The target was chloramphenicol acetyltransferase from Gammaproteobacteria.

Target sequence: MTKIYLVLFLILKKLKVNEFESSILRRLFFNITGTEVGLYSYGCFDLVRIPPNTRIGRYCSFSRSCVFLNANHPLEEVSLHPYFYNAALGYVQKDRVKRTHFDVEDDVWIGHNATILASCSKIGRGAVIAAGAVVTKDVPPYAVVAGVPAKILKYRFDANKQAKIEASEWWLKDKYSNIKKFLGK

Starting minibinder sequence: NQFDGMTDADFLEFLDIIRQVIAEIERHIRDREANALGPSPMLDAFLRIAQAGFREASRGFRRRQLGLN

This is the structural model for those sequences.
Amino acid sequence: MTKIYLVLFLILKKLKVNEFESSILRRLFFNITGTEVGLYSYGCFDLVRIPPNTRIGRYCSFSRSCVFLNANHPLEEVSLHPYFYNAALGYVQKDRVKRTHFDVEDDVWIGHNATILASCSKIGRGAVIAAGAVVTKDVPPYAVVAGVPAKILKYRFDANKQAKIEASEWWLKDKYSNIKKFLGK
Amino acid sequence: NQFDGMTDADFLEFLDIIRQVIAEIERHIRDREANALGPSPMLDAFLRIAQAGFREASRGFRRRQLGLN
């Protein structure tokens, strides 16, 4: 990908364009990283904290300090050093560690200083990742997880209410429809 | 050539993205003028950089259309 996309992305970040709705920011970020970001999601347009080829749904709230880590150093090898596994450094022909991908569903809230490890592949719709949590496995929809390692503290809703919310498919509708529905406007 | 592997549609999208970023910068410049603020060297630099990128990409597209590489 050309340096021009990177420069334009950095310009838009400096201009502090509205992340909730900016289509040009989403187009640039996708062309640079392969990461898709749904409408109304914010805090995730970051080249370092968010791995390439990530899928992020709609209405998500990312803290500016959360980070996703998509690989581990190889614990079973003699050396942990990247010289011996990272093809970009020029001593091996092909990467020798697996890099994972993340699917963050709609309306996920990821708190300050949360870390998502490579052993997690999916964060379910409506889940909450508490501040400072270290997430080591998939998070079910509507779960609130916290701690190191993160554990489920509770679910936001009972099963009947969760099913009703899921049936509504509210996250697929635009902000005006949802403002009218939820706030009576 | 940094444009190798791009279809004409990809190339036109690339030019369109640059054009939209230029428009965003120009809007910021106009907003400053409307609020009686002085020129911004930062915005002026951003505009020059984006315009240079557009010219470089436009020349690259035209040369490819003509078979010049």

All structures and binding effects described here were predicted from computer models of the interface, and none was measured.

With glutamine in place of Glu56, in the binder's second helix, interaction with the target was predicted to be favoured. Both side chains only grazed the target's Ile4, so the contacts did not explain why removing the negative charge helped. This variant became the parent.

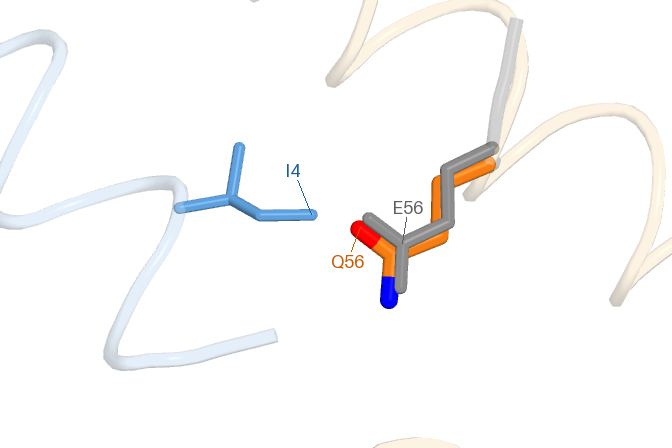
Glutamine in place of Glu56 near the target's Ile4, with the old side chain in gray, the new one in orange and target residues in blue. These views use one predicted model apiece and draw its polar contacts as dashes; the description keeps to bonds found in a majority of the models.

The computed effect of histidine in place of Gly53, a turn earlier in that helix, was favourable. Glycine had scarcely reached the target's Ile4, whereas the histidine ring rested against it. Filling that space, and replacing a poor helix former, probably outweighed the loss of a hydrogen bond from the binder's Gln2 to the backbone of the target's Met1. The edit was carried forward.

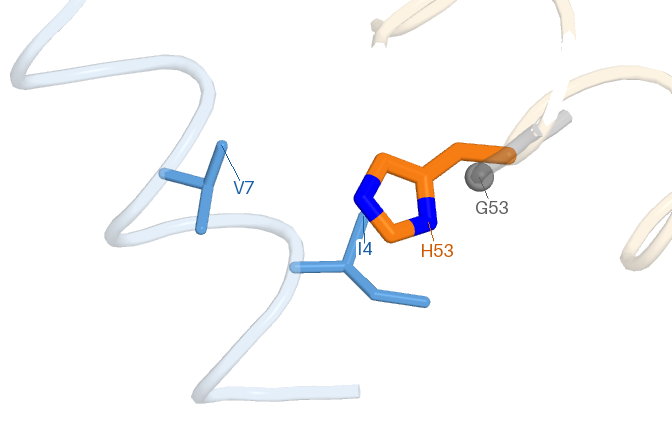
Histidine in place of Gly53, with the target's Ile4 and Val7.

The predicted outcome of glutamate in place of Gln2, in the binder's N-terminal loop, was no real change in binding. Glutamine had brushed the target's Met1 and Ile4, and glutamate made no lasting contact. Those light touches seemed to be worth little, and the parent stood.

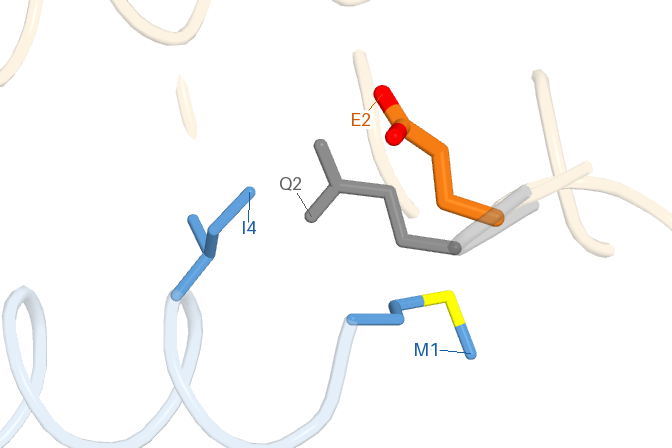
Glutamate in place of Gln2, with the target's Met1 and Ile4.

Arginine in place of His28, in the first helix, rendered the binder neither more nor less potent in the prediction. Arginine kept histidine's contact with the target's Leu15 and added a hydrogen bond to that residue's backbone, but the binder's Glu24 came away from the target's Leu12. Gain and loss may have cancelled, and histidine stayed.

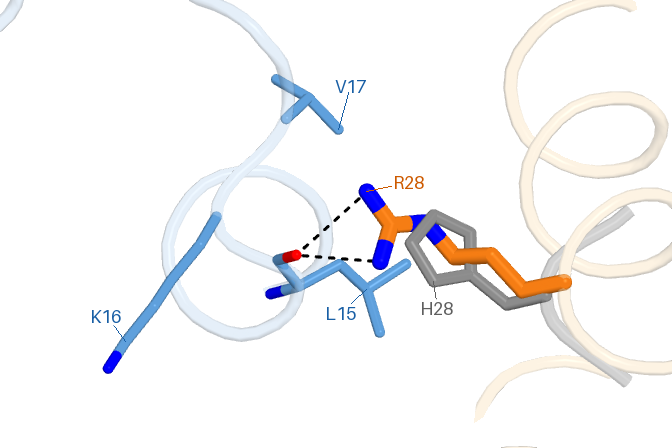
Arginine in place of His28, with the target's Leu15, Lys16 and Val17.

Glutamate in place of Met42, in the second helix, had essentially no effect on modelled binding. Methionine had lain against the target's Lys14. Glutamate offered a complementary charge, but only skimmed the lysine and formed no salt bridge. The edit was not kept.

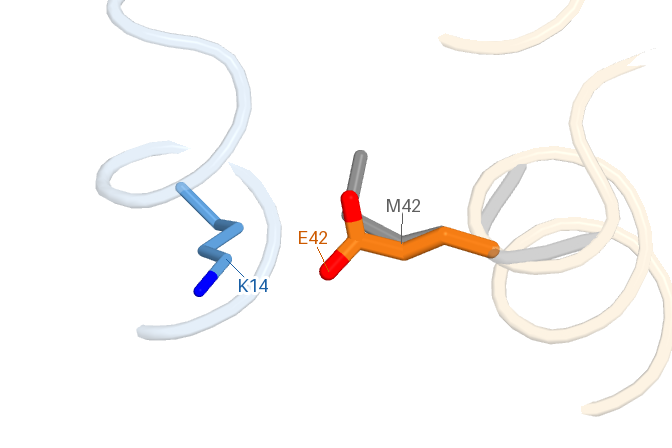
Glutamate in place of Met42, with the target's Lys14.

With methionine in place of Phe14, in the first helix, interaction with the target was expected to be favoured. The aromatic ring had sat against the target's Met1, Ile4 and Tyr5. Methionine kept Tyr5 and exchanged the other contacts for Thr2, while the binder's Phe3 settled onto the target's Ile4. A slimmer, more flexible hydrophobic side chain may have let the N-terminal ends of the two chains fit together better. This variant became the parent.

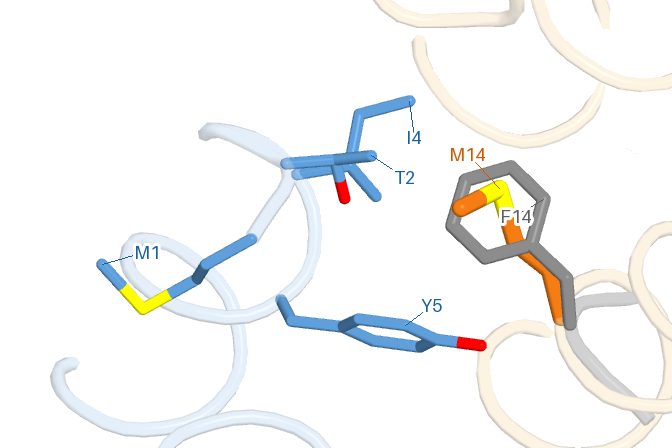
Methionine in place of Phe14, with the target's Met1, Thr2, Ile4 and Tyr5.

Glutamate in place of Met42 was then tried on this new parent, and its predicted effect was neutral. Once more, methionine's close contact with the target's Lys14 dwindled to a graze at no apparent cost. The parent kept Met42.

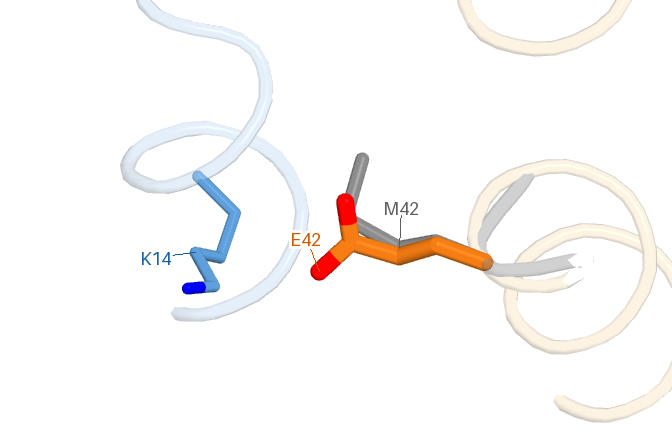
Glutamate in place of Met42, again with the target's Lys14.

The computed outcome of valine in place of Ala50, in the second helix, was a large loss of binding. Valine pressed on the target's Leu8, which alanine had hardly touched, but the binder's Ile18 lost its hold on that same leucine and its Phe3 left the target's Ile4. The branched side chain probably took up room its neighbours needed, gaining a contact by disturbing the surrounding fit. Alanine was retained.

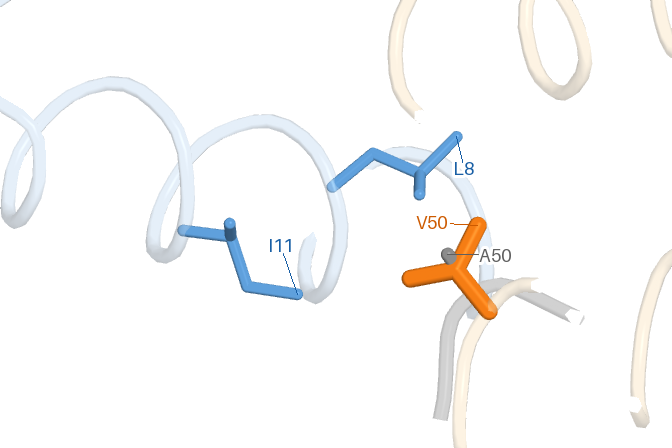
Valine in place of Ala50, with the target's Leu8 and Ile11.

Lysine in place of His28 left the binder's predicted potency about where it was. Histidine had leaned on the target's Leu15, and lysine only brushed it. Together with the arginine result, this suggested that the exact contact here mattered little, at least among these polar side chains. The parent was unchanged.

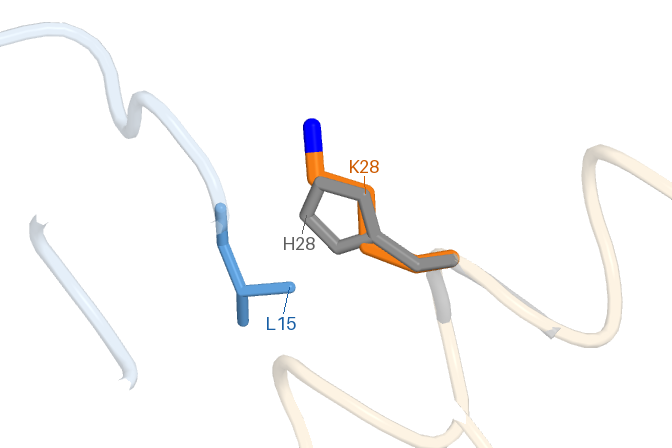
Lysine in place of His28, with the target's Leu15.

Glutamine in place of Met42 had no appreciable effect on computed binding. Methionine's contact with the target's Lys14 disappeared, and glutamine found no steady partner. Since both charged and neutral replacements were tolerated, this methionine probably contributed little, though it stayed in the parent.

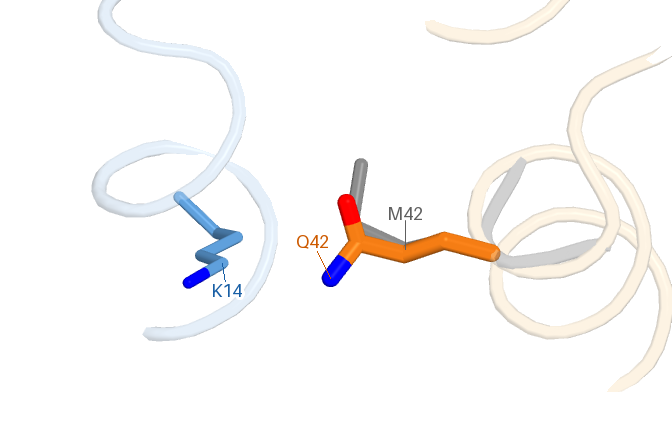
Glutamine in place of Met42, with the target's Lys14.

With leucine in place of Ile49, in the second helix, interaction with the target was predicted to be largely unaffected. Isoleucine had made glancing contacts with the target's Val7 and Ile11, while leucine sat more firmly on Val7 alone. Shifting the same hydrophobic bulk toward one partner apparently gained nothing overall, and the edit was dropped.

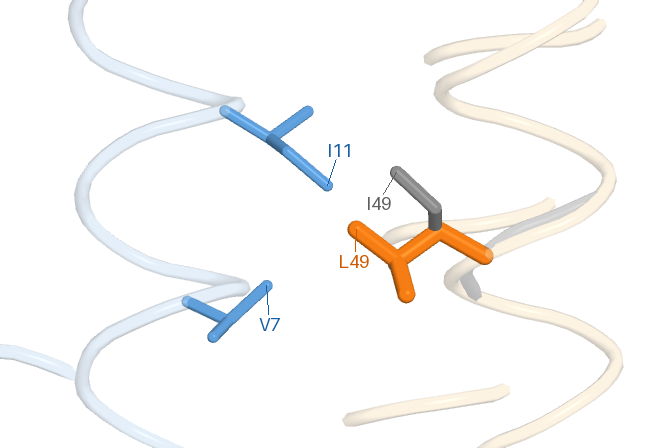
Leucine in place of Ile49, with the target's Val7 and Ile11.

The modelled effect of valine in place of Ile49 was neutral. Though a carbon smaller, valine brushed the target's Val7 and Ile11 just as isoleucine had. The position seemed to lie at the margin of the hydrophobic surface, where any of these aliphatic side chains would serve. Isoleucine remained.

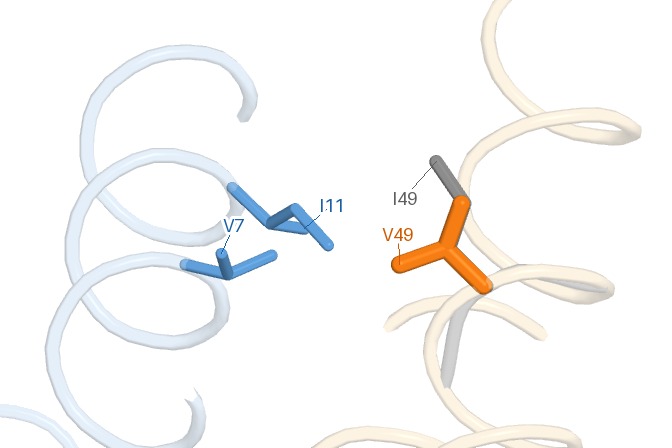
Valine in place of Ile49, with the target's Val7 and Ile11.

The expected outcome of valine in place of Gln20, in the first helix, was no real change in binding. Both residues lay against the target's Ile24. The nonpolar stretch of glutamine presumably covered that isoleucine well enough already, so a wholly hydrophobic side chain added little. The parent stood.

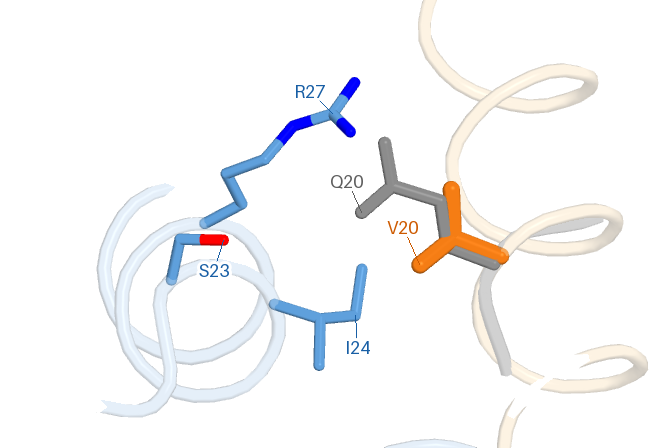
Valine in place of Gln20, with the target's Ser23, Ile24 and Arg27.

Tryptophan in place of His53 rendered the binder far less potent in the prediction. In the parent, histidine rested on both Ile4 and Val7 of the target. Tryptophan kept only Ile4, and the binder's Phe3 lost its own contact with that residue. A site that had benefited from histidine's small ring was probably too tight for an indole. Histidine was retained.

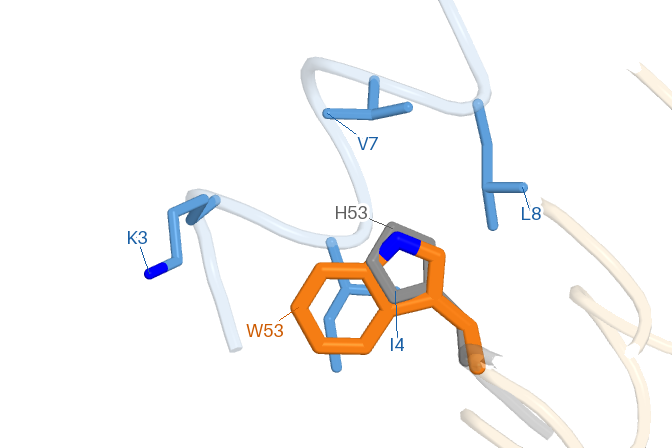
Tryptophan in place of His53, with the target's Lys3, Ile4, Val7 and Leu8.

Methionine in place of Gln20 had little effect on predicted binding. It took over glutamine's contact with the target's Ile24, while the binder's Ile17 and Val21 both lost theirs. As with valine, added hydrophobicity brought no advantage, here perhaps because methionine merely covered surface that its neighbours had covered before. The edit was not kept.

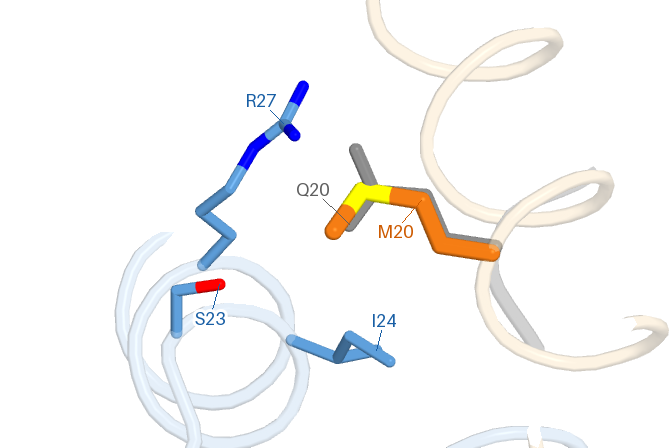
Methionine in place of Gln20, with the target's Ser23, Ile24 and Arg27.

With asparagine in place of Ile18, in the first helix, interaction with the target was predicted to be disfavoured. Isoleucine had bridged the target's Ile4 and Leu8, and asparagine reached only Leu8. The binder's Ile17 and Val21 also parted from the target's Ile24, but that had been tolerated with methionine at position 20. The likelier cause was therefore the polar amide, poorly suited to these hydrophobic surroundings. Isoleucine stayed.

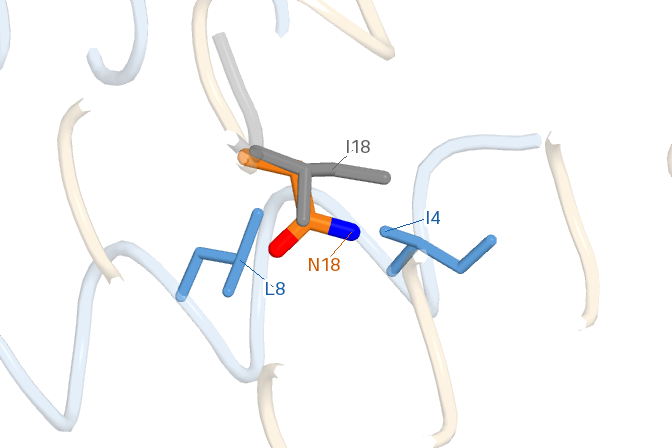
Asparagine in place of Ile18, with the target's Ile4 and Leu8.

The best design overall carried glutamine in place of Glu56, histidine in place of Gly53 and methionine in place of Phe14. It was predicted to bind far better than the starting design, and its interface was modelled with confidence.

Best design sequence: NQFDGMTDADFLEMLDIIRQVIAEIERHIRDREANALGPSPMLDAFLRIAQAHFRQASRGFRRRQLGLN

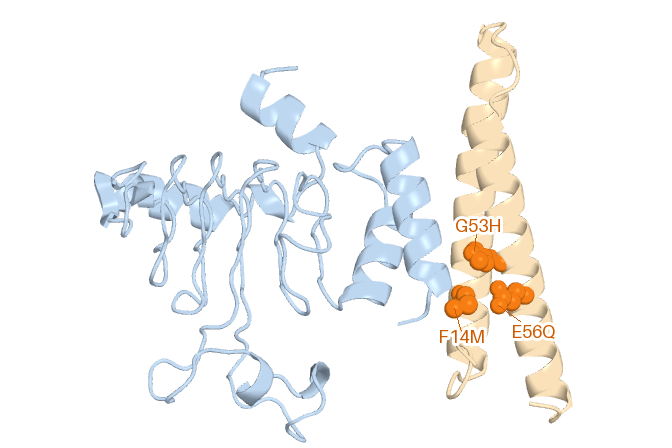
The whole final complex, with the target in pale blue, the binder in pale orange and the side chains that differ from the start as orange spheres.

Taken together, the predictions favoured a binder that covered the target's hydrophobic helical surface without crowding it. Along the binder's first helix, Ile17, Ile18, Val21 and Ile25 together met the target's Ile4, Tyr5, Leu8, Ile11, Leu12, Ile24 and Leu28. From the second helix, Phe46 covered the target's Ile11, Lys14 and Leu15, while the binder's Glu13 and Asp16 formed salt bridges with the target's Arg27. Of these binder residues only Ile18 was edited, so the case for the others rested on their modelled contacts alone.

The predicted gains all came near the target's Ile4. There the models preferred flexible methionine to phenylalanine at binder position 14, a modest ring such as histidine at 53, and neutral glutamine to glutamate at 56, with room left for the binder's Phe3 to reach the target. Binder positions 2, 20, 28, 42 and 49 tolerated the replacements tried, and neither a new hydrogen bond nor a complementary charge helped there. The predictions favoured keeping position 18 hydrophobic and position 50 as small as alanine, and avoiding a polar amide at 18, a branched side chain at 50 or a ring as large as tryptophan's at 53.